# A minibinder for an HTH AsnC-type protein

A cysteine sits in a strand of the target, an HTH AsnC-type domain-containing protein from Bacilli. That strand and a neighbouring helix form the heart of the site for a 90-residue minibinder. All structures and binding outcomes here are computed, and none is measured.

Target sequence: MDELDQQILYLLNENSKLSNKKIGEKIHLTGQAVGQRIAYLKDQGIIENYTITIKQDEKQFIRIFMETNQFATIERVINEFKEIDEFYKVSGHACYLVVAYFNQPRLKVFIEKISKWARCSVDSVVGSRKKI

Starting binder: GPRLLATITMRKGGRTLTSRIWSVVTRLEDGSFLVEASFIIKDANGEPQSPYTVDYARAKTRAEARRRIRAHKASHERRIRAAMRRILNQ

This is the structural model for those sequences.
């Protein structure tokens, strides 16, 4: 892999939507020459996939504050959700604490369903601070 | 659509933190309303310094929804300022 191949990888890593012609304009190759180099890099497994970065909001800490006395009912409803990792009855300001892994559509279903009996506060994880 | 309720900024020792409080009101099929109020604290580079927090409540009427929005806003302002002070004192 030479310097031109490294420049191609750098440009695609910054913007994978760049055309072969646009890349060629930046590194002084024809679009055809760029296309041949990319085909080789793919055949060698150096370029495996093009991907996107997706924001991951899959872990939530949910505090639940009852507005009715139907504790048994809400507990049964909450237990219907497979995304729940931990479910506690707690003392203090909140009535319950839930740790869950909802995607956004499933979170909305959960919130709408429990809203009949409670208000809640959802903290979505924005990143881990734990060192590996 | 989302409505901006407040912007809170706190500065100390050359550091700046900002948080915006947003609300969303969604009409449900039964004619009630789901009230959302959200915030996140970010530094000057836009990096999150807190969880992304959303508070949810149901309201039967638009008047109740407005009352819940005011309550969420007030609570969020206090929580955001307290969190900002803790972060900036680290």
């Amino acid at each position: 892999m030479d310097e031109l191949d490294q420049q191609i990888l750098y440009l695609l890593n910054e913007n994978s939507k760049l055309s072969n012609k646009k890349i060629g304009e930046k590194i002084h190759l024809t679009g055809q020459a760029v296309g041949q180099r990319i085909a080789y890099l793919k055949d060698q497994g150096i370029i495996e996939n093009y991907t996107i970065t997706i924001k991951q909001d899959e872990k939530q800490f949910i505090r639940i504050f009852m507005e009715t006395n139907q504790f048994a009912t809400i507990e049964r409803v909450i237990n219907e959700f497979k995304e729940i990792d931990e479910f506690y009855k707690v003392s203090g300001h909140a009535c319950y604490l839930v740790v869950a892994y909802f995607n956004q559509p499933r979170l909305k279903v959960f919130i709408e369903k429990i809203s009949k009996w409670a208000r809640c506060s959802v903290d979505s994880v924005v990143g881990s601070r734990k060192k590996i | 659509g989302p409505r901006l309720l407040a912007t809170i900024t706190m500065r100390k020792g050359g550091r700046t933190l900002t948080s915006r409080i947003w609300s969303v009101v969604t009409r449900l099929e039964d004619g009630s309303f789901l009230v959302e109020a959200s915030f996140i604290i970010k530094d000057a580079n836009g990096e999150p310094q807190s969880p992304y927090t959303v508070d949810y409540a149901r309201a039967k009427t638009r008047a109740e929804a407005r009352r819940r929005i005011r309550a969420h806003k007030a609570s969020h302002e206090r929580r955001i300022r307290a969190a900002m002070r803790r972060i900036l004192n680290q």

The binder's fourth strand pairs with the target strand: Tyr52, Val54 and Tyr56 make backbone hydrogen bonds to target Ser124, Val122 and Cys120, respectively. Binder Leu28, Leu34 and Arg58 meet the target helix, while binder Glu36 and Arg68 form salt bridges with target Lys108 and Glu67. Every swap is made in the binder, on the best version so far, called the working design.

## Glutamine in place of His76

His76, in the binder's helix, has no steady contact with the target. In the glutamine variant, the predicted bond with the target is stronger than in the starting design, and the swap is kept. Gln76 makes no steady contact either, although binder Arg58 now rests against target Lys116, so the effect may be indirect.

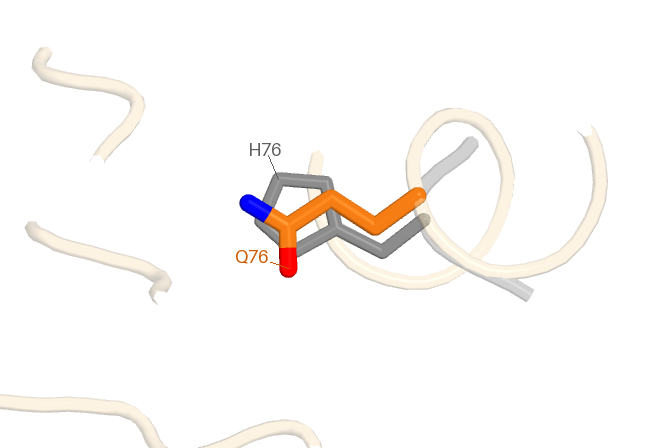
Glutamine in place of His76, with the old side chain gray and the new one orange; target residues, blue in close-ups, are too distant to appear. Each close-up shows one of several predicted models, with close polar atoms joined by dashes; a bond that most other predictions lack is treated as absent in the text.

## Leucine in place of Lys42, alanine in place of Asn89

Neither Lys42, in the third strand, nor Asn89, in the helix, steadily touches the target. The pair is predicted to leave the binder binding more tightly, and both swaps join the working design. The new side chains form no lasting contacts, and binder Arg58 stops resting on target Lys116. The contacts do not explain the gain, and neither swap can be credited alone.

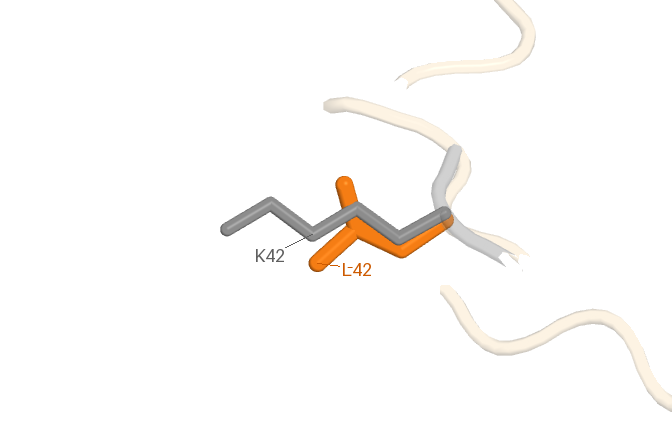
Leucine in place of Lys42, with no target residue nearby.

## Threonine in place of Arg58, lysine in place of Arg68

Arg58 lies against target Ser115, hydrogen-bonding to it and to the backbone of target Glu112. Arg68 reaches from the binder's helix to target Glu67. With both altered, the binder's modelled grip is greatly loosened, and the variant is dropped. Thr58 still touches Ser115 but loses the hydrogen bonds, probably for lack of reach. Lys68 keeps the positive charge yet loses the salt bridge. Either loss could matter.

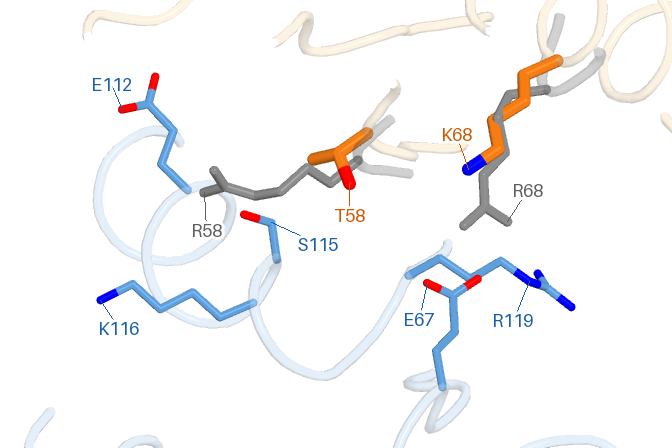
Threonine and lysine in place of Arg58 and Arg68, with target Glu67, Glu112 and Ser115.

## Histidine in place of Tyr52, glutamate in place of Arg58

Tyr52 pairs with target Ser124, and Arg58 bonds to the target helix. This variant's predicted grip is far looser than before, so it is set aside. His52 preserves the backbone pairing. Glu58 touches target Ser115 and gains a salt bridge with target Lys116, but lacks arginine's hydrogen bonds. The new bridge may be a poor substitute, though losing the tyrosine could also contribute.

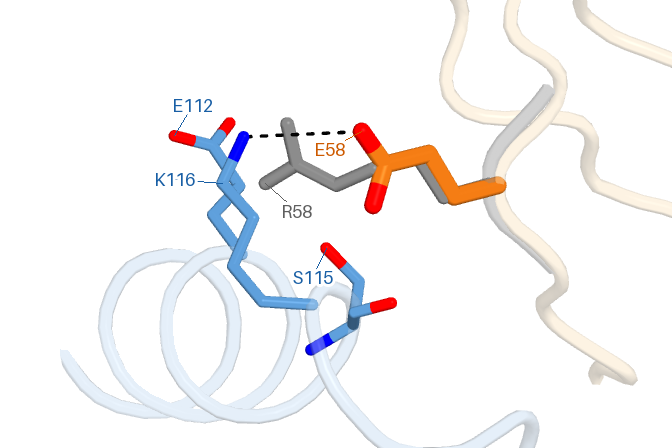
Glutamate in place of Arg58, with target Glu112, Ser115 and Lys116.

## Threonine in place of Val54

Val54 pairs with the backbone of target Val122. Relative to the working design, threonine keeps predicted affinity about at baseline and is not adopted. Thr54 makes the same hydrogen bond, which needs no side-chain atoms, and that probably explains the tolerance.

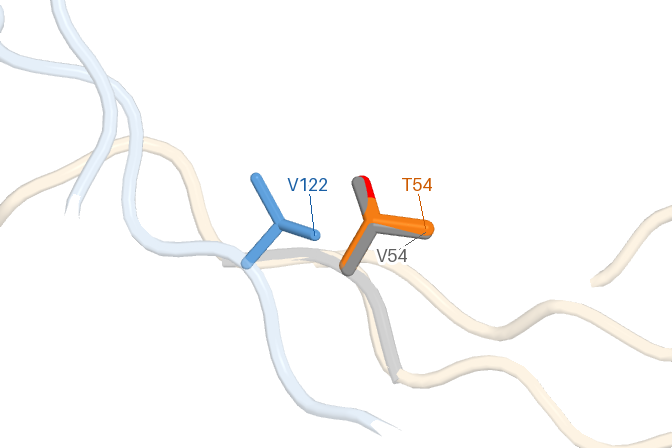
Threonine in place of Val54, with target Val122.

## Glycine in place of Pro48, isoleucine in place of Tyr56

Pro48, in a loop, rests on target Val126, while Tyr56 covers target Ile111, Cys120 and Val122. In this variant, the computed bond with the target is much weaker than in the working design, which stays. Gly48 loses the loop contact, and Ile56 retains its other contacts but no longer reaches Val122. Reduced nonpolar packing at either spot could be responsible.

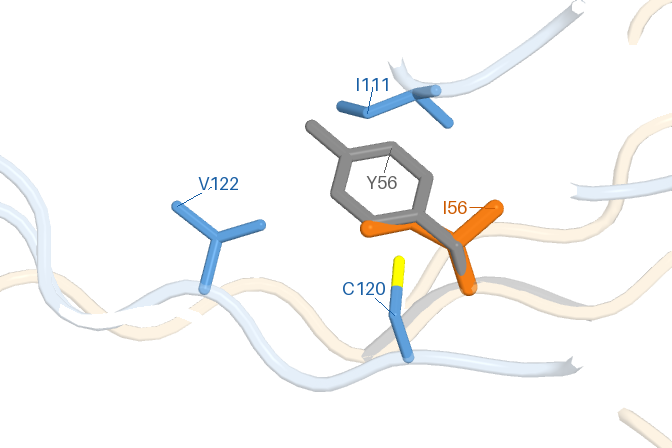
Isoleucine in place of Tyr56, with target Ile111, Cys120 and Val122.

## Leucine in place of Glu36, methionine in place of Arg68

In the working design, third-strand Glu36 no longer has a steady target partner, whereas Arg68 still pairs with target Glu67. These swaps are expected to leave the binder binding less tightly and are discarded. Neither new residue holds a target contact. Uncharged methionine cannot form the salt bridge, a plausible cause, although the leucine may share the blame.

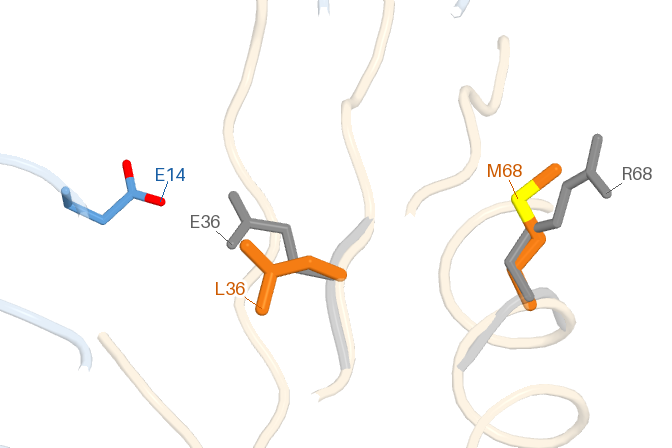
Leucine and methionine in place of Glu36 and Arg68, with the old binder laid onto the new pose and target Glu14 drawn.

## Isoleucine in place of Leu34, glutamate in place of Arg79

Leu34, in the third strand, sits against target Ile111. Arg79, in the helix, lies near target Arg63, another positive charge. With both altered, the binder's predicted grip is kept much as it was, and neither swap is retained. Ile34 only grazes target Ile111, Glu112 and Ser115, and Glu79 scarcely reaches Arg63. Removing the like-charge pairing brings no evident gain, unless lighter packing offsets it.

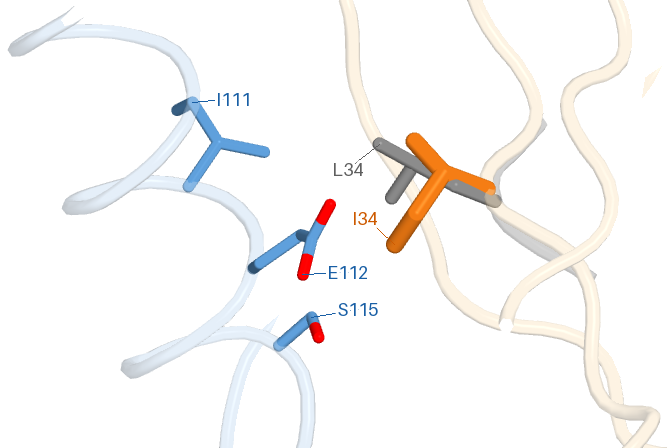
Isoleucine in place of Leu34, with target Ile111, Glu112 and Ser115.

## Histidine in place of Ile40, tyrosine in place of Arg68

Ile40, in the third strand, brushes target Val126, and Arg68 bridges to target Glu67. This variant's modelled grip is much looser than before, and it is dropped. His40 still brushes Val126. Tyr68 just reaches target Arg119, against which binder Ala57 now settles. The missing salt bridge is again a suspect, but the polar histidine may also carry a cost.

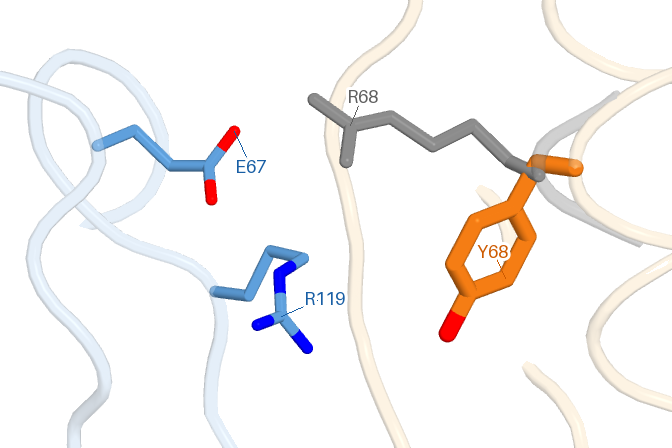
Tyrosine in place of Arg68, with target Glu67 and Arg119.

## Lysine in place of Arg20

Arg20, in the second strand, has no regular target partner. Against the working design, lysine keeps computed affinity near baseline and is not taken up. Lys20 has no partner either, and a swap that preserves charge outside the contacts probably disturbs little.

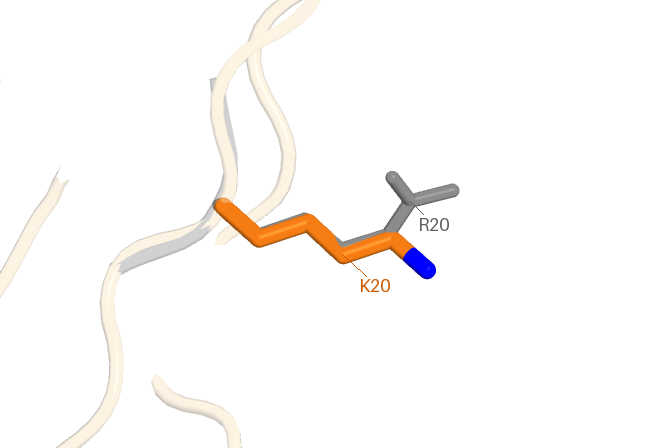
Lysine in place of Arg20, with no target residue nearby.

## Aspartate in place of Leu34

Leu34 makes a nonpolar contact with target Ile111. In the aspartate variant, the predicted bond with the target is far weaker than in the working design, so leucine stays. The variant cannot be placed reliably on the target, leaving its contacts unknown. A likely reason is the cost of stripping water from a charged group beside isoleucine.

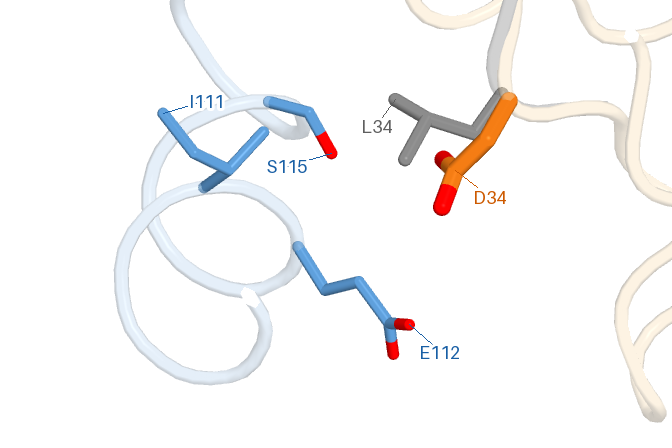
Aspartate in place of Leu34, laid onto the earlier design's pose, with target Ile111, Glu112 and Ser115.

## Asparagine in place of Thr53

Thr53, in the pairing strand, hydrogen-bonds to target Asp123. Asparagine is predicted to leave the binder binding about as tightly and is not carried forward. Asn53 bonds to target Asp123, Ser121 and the backbone of Val122. The added hydrogen bonds may merely replace bonds to water.

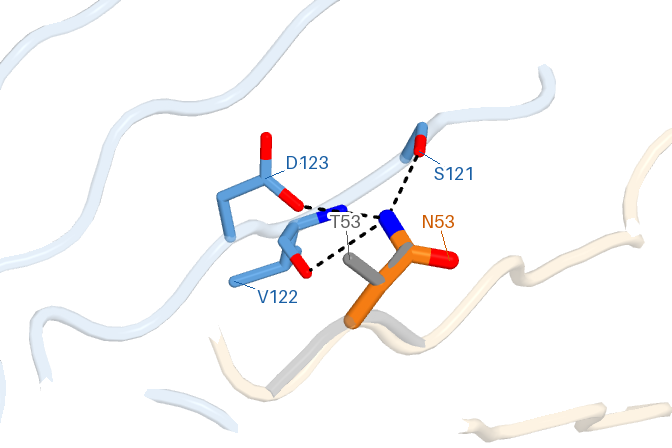
Asparagine in place of Thr53, with target Ser121, Val122 and Asp123.

## Serine in place of Ala89

Ala89, near the end of the binder's helix, makes no lasting target contact. When it becomes serine, the computed grip is kept roughly as it was, and alanine remains. Ser89 finds no partner either, so the choice between these small residues seems unimportant.

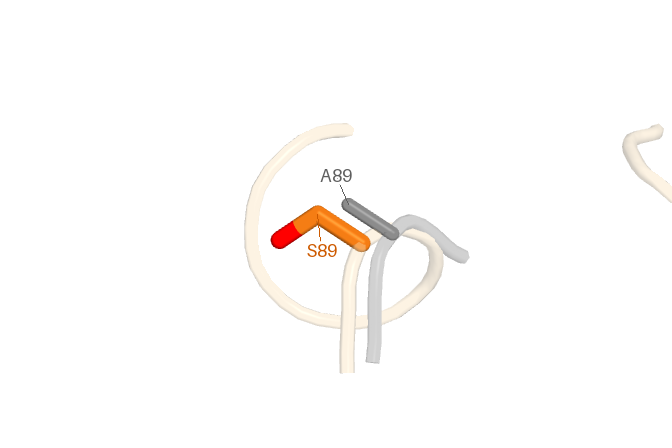
Serine in place of Ala89, with no target residue nearby.

## Phenylalanine in place of Pro48

Pro48 leans on Val126 in a target loop. The phenylalanine variant's predicted grip is far looser than before, and proline stays. Phe48 also lies against Val126, so the contacts do not explain the drop. Proline's ring restricts the backbone and may hold the binder's loop in a useful shape, a restraint that both phenylalanine and glycine lack.

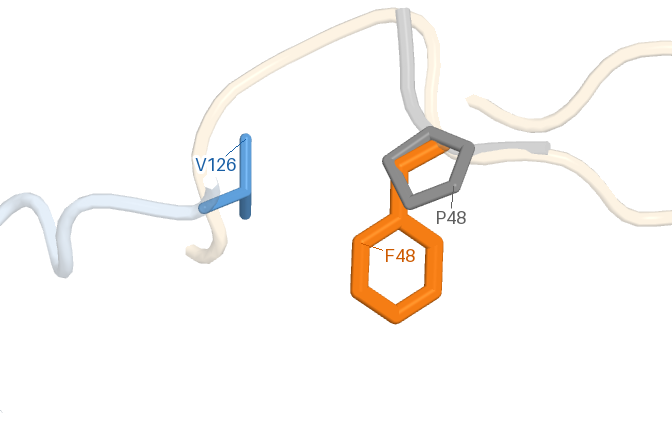
Phenylalanine in place of Pro48, with target Val126.

## Asparagine in place of Tyr52, tyrosine in place of Thr53

Tyr52 and Thr53 hydrogen-bond to target Ser124 and Asp123, respectively. With the working design as the baseline, the pair sharply lowers predicted affinity and is discarded. Asn52 loses the backbone pairing and only skims target Val122 and Ser124, while Tyr53 touches Asp123 without bonding to it. Binder Pro48 and Pro51 also come off target Val126 and Asp123. This end of the interface appears to peel away, through either swap or both.

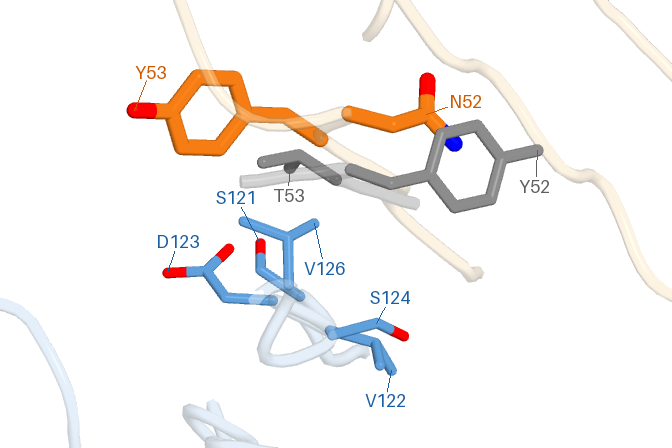
Asparagine and tyrosine in place of Tyr52 and Thr53, with target Ser121 through Ser124 and Val126.

## Tyrosine in place of Leu34, phenylalanine in place of Tyr56

Both old residues touch target Ile111, and Tyr56 also covers target Cys120 and Val122. In this variant, the modelled bond with the target is much weaker than in the working design, which stands. Phe56 preserves tyrosine's contacts. Tyr34 spreads across target Ile111 and Glu112, and binder Leu28 loses its contact with Glu112. Crowding by the larger ring is plausible, though the hydroxyl lost at position 56 may matter too.

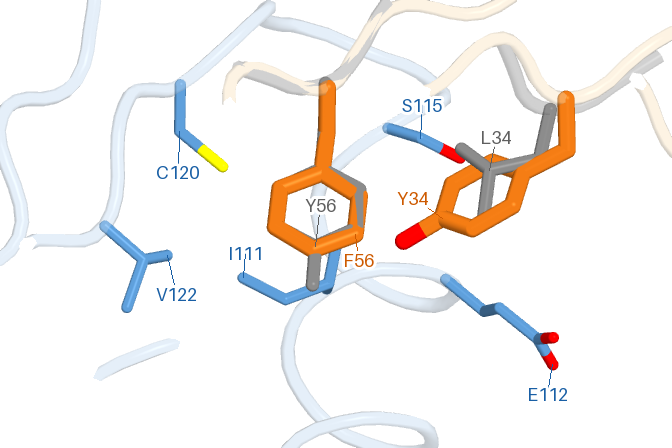
Tyrosine and phenylalanine in place of Leu34 and Tyr56, with target Ile111, Glu112, Cys120 and Val122.

## Phenylalanine in place of Leu28, histidine in place of Leu34

Leu28, in the second strand, rests on target Glu112, and Leu34 on target Ile111. The swaps are expected to leave the binder binding far less tightly and are dropped. Phe28 still meets Glu112, but His34 hardly reaches either residue, and binder Arg58 loses its bond to the Glu112 backbone. One or both rings may spoil the fit against the target helix.

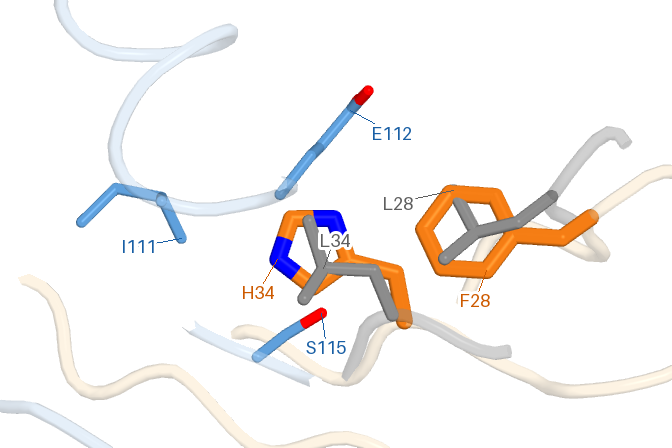
Phenylalanine and histidine in place of Leu28 and Leu34, with target Ile111, Glu112 and Ser115.

## Alanine in place of Val54

Val54 bonds through its backbone to target Val122. When it is trimmed to alanine, the predicted grip is kept about as it was, and the working design is unchanged. Ala54 maintains the pairing, as threonine does, suggesting that the backbone does the work here.

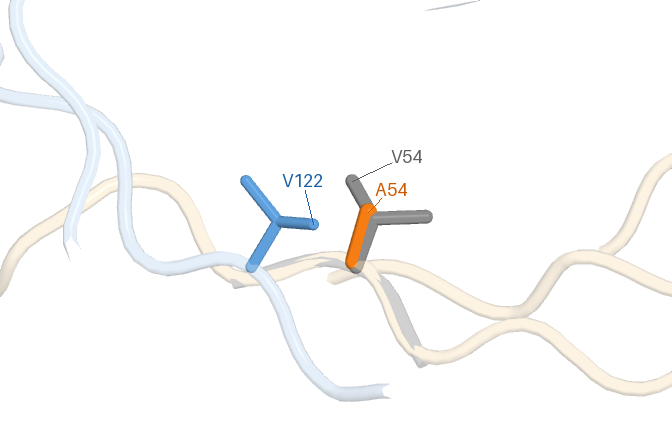
Alanine in place of Val54, with target Val122.

## The resulting design

The best design carries glutamine in place of His76, leucine in place of Lys42 and alanine in place of Asn89. It is predicted to bind far better than the start, with a confidently modelled interface. None of these residues steadily touches the target, so they may act through the binder's own fold.

Final binder: GPRLLATITMRKGGRTLTSRIWSVVTRLEDGSFLVEASFIILDANGEPQSPYTVDYARAKTRAEARRRIRAHKASQERRIRAAMRRILAQ

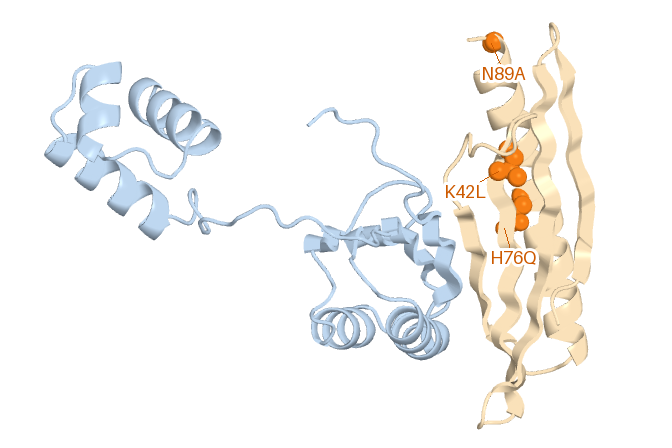
The final complex, with the target pale blue, the binder pale orange and side chains that differ from the start as orange spheres.

## What this target wants from a binder

The predictions favor a binder strand whose positions 52, 54 and 56 pair with target Ser124, Val122 and Cys120. Binder position 54 accepts valine, threonine or alanine, and position 53 a small hydrogen-bonding residue, threonine or asparagine. Tyrosine is the safest choice at 52 and 56, although neither is tested alone. Proline is favored at binder position 48, against target Val126.

Beside target Ile111, the predictions favor a medium-sized aliphatic residue at binder position 34, with Leu28 alongside on target Glu112. They also favor arginine at binder positions 58, bonding to target Glu112 and Ser115, and 68, bridging to target Glu67, though this evidence comes from paired swaps.

The clearest things to avoid in the binder are aspartate at 34 and phenylalanine at 48, and rings at 34 are suspect. Extra hydrogen bonds alone need not raise predicted affinity. Here the computed gains come from preserving the core contacts and changing residues outside them.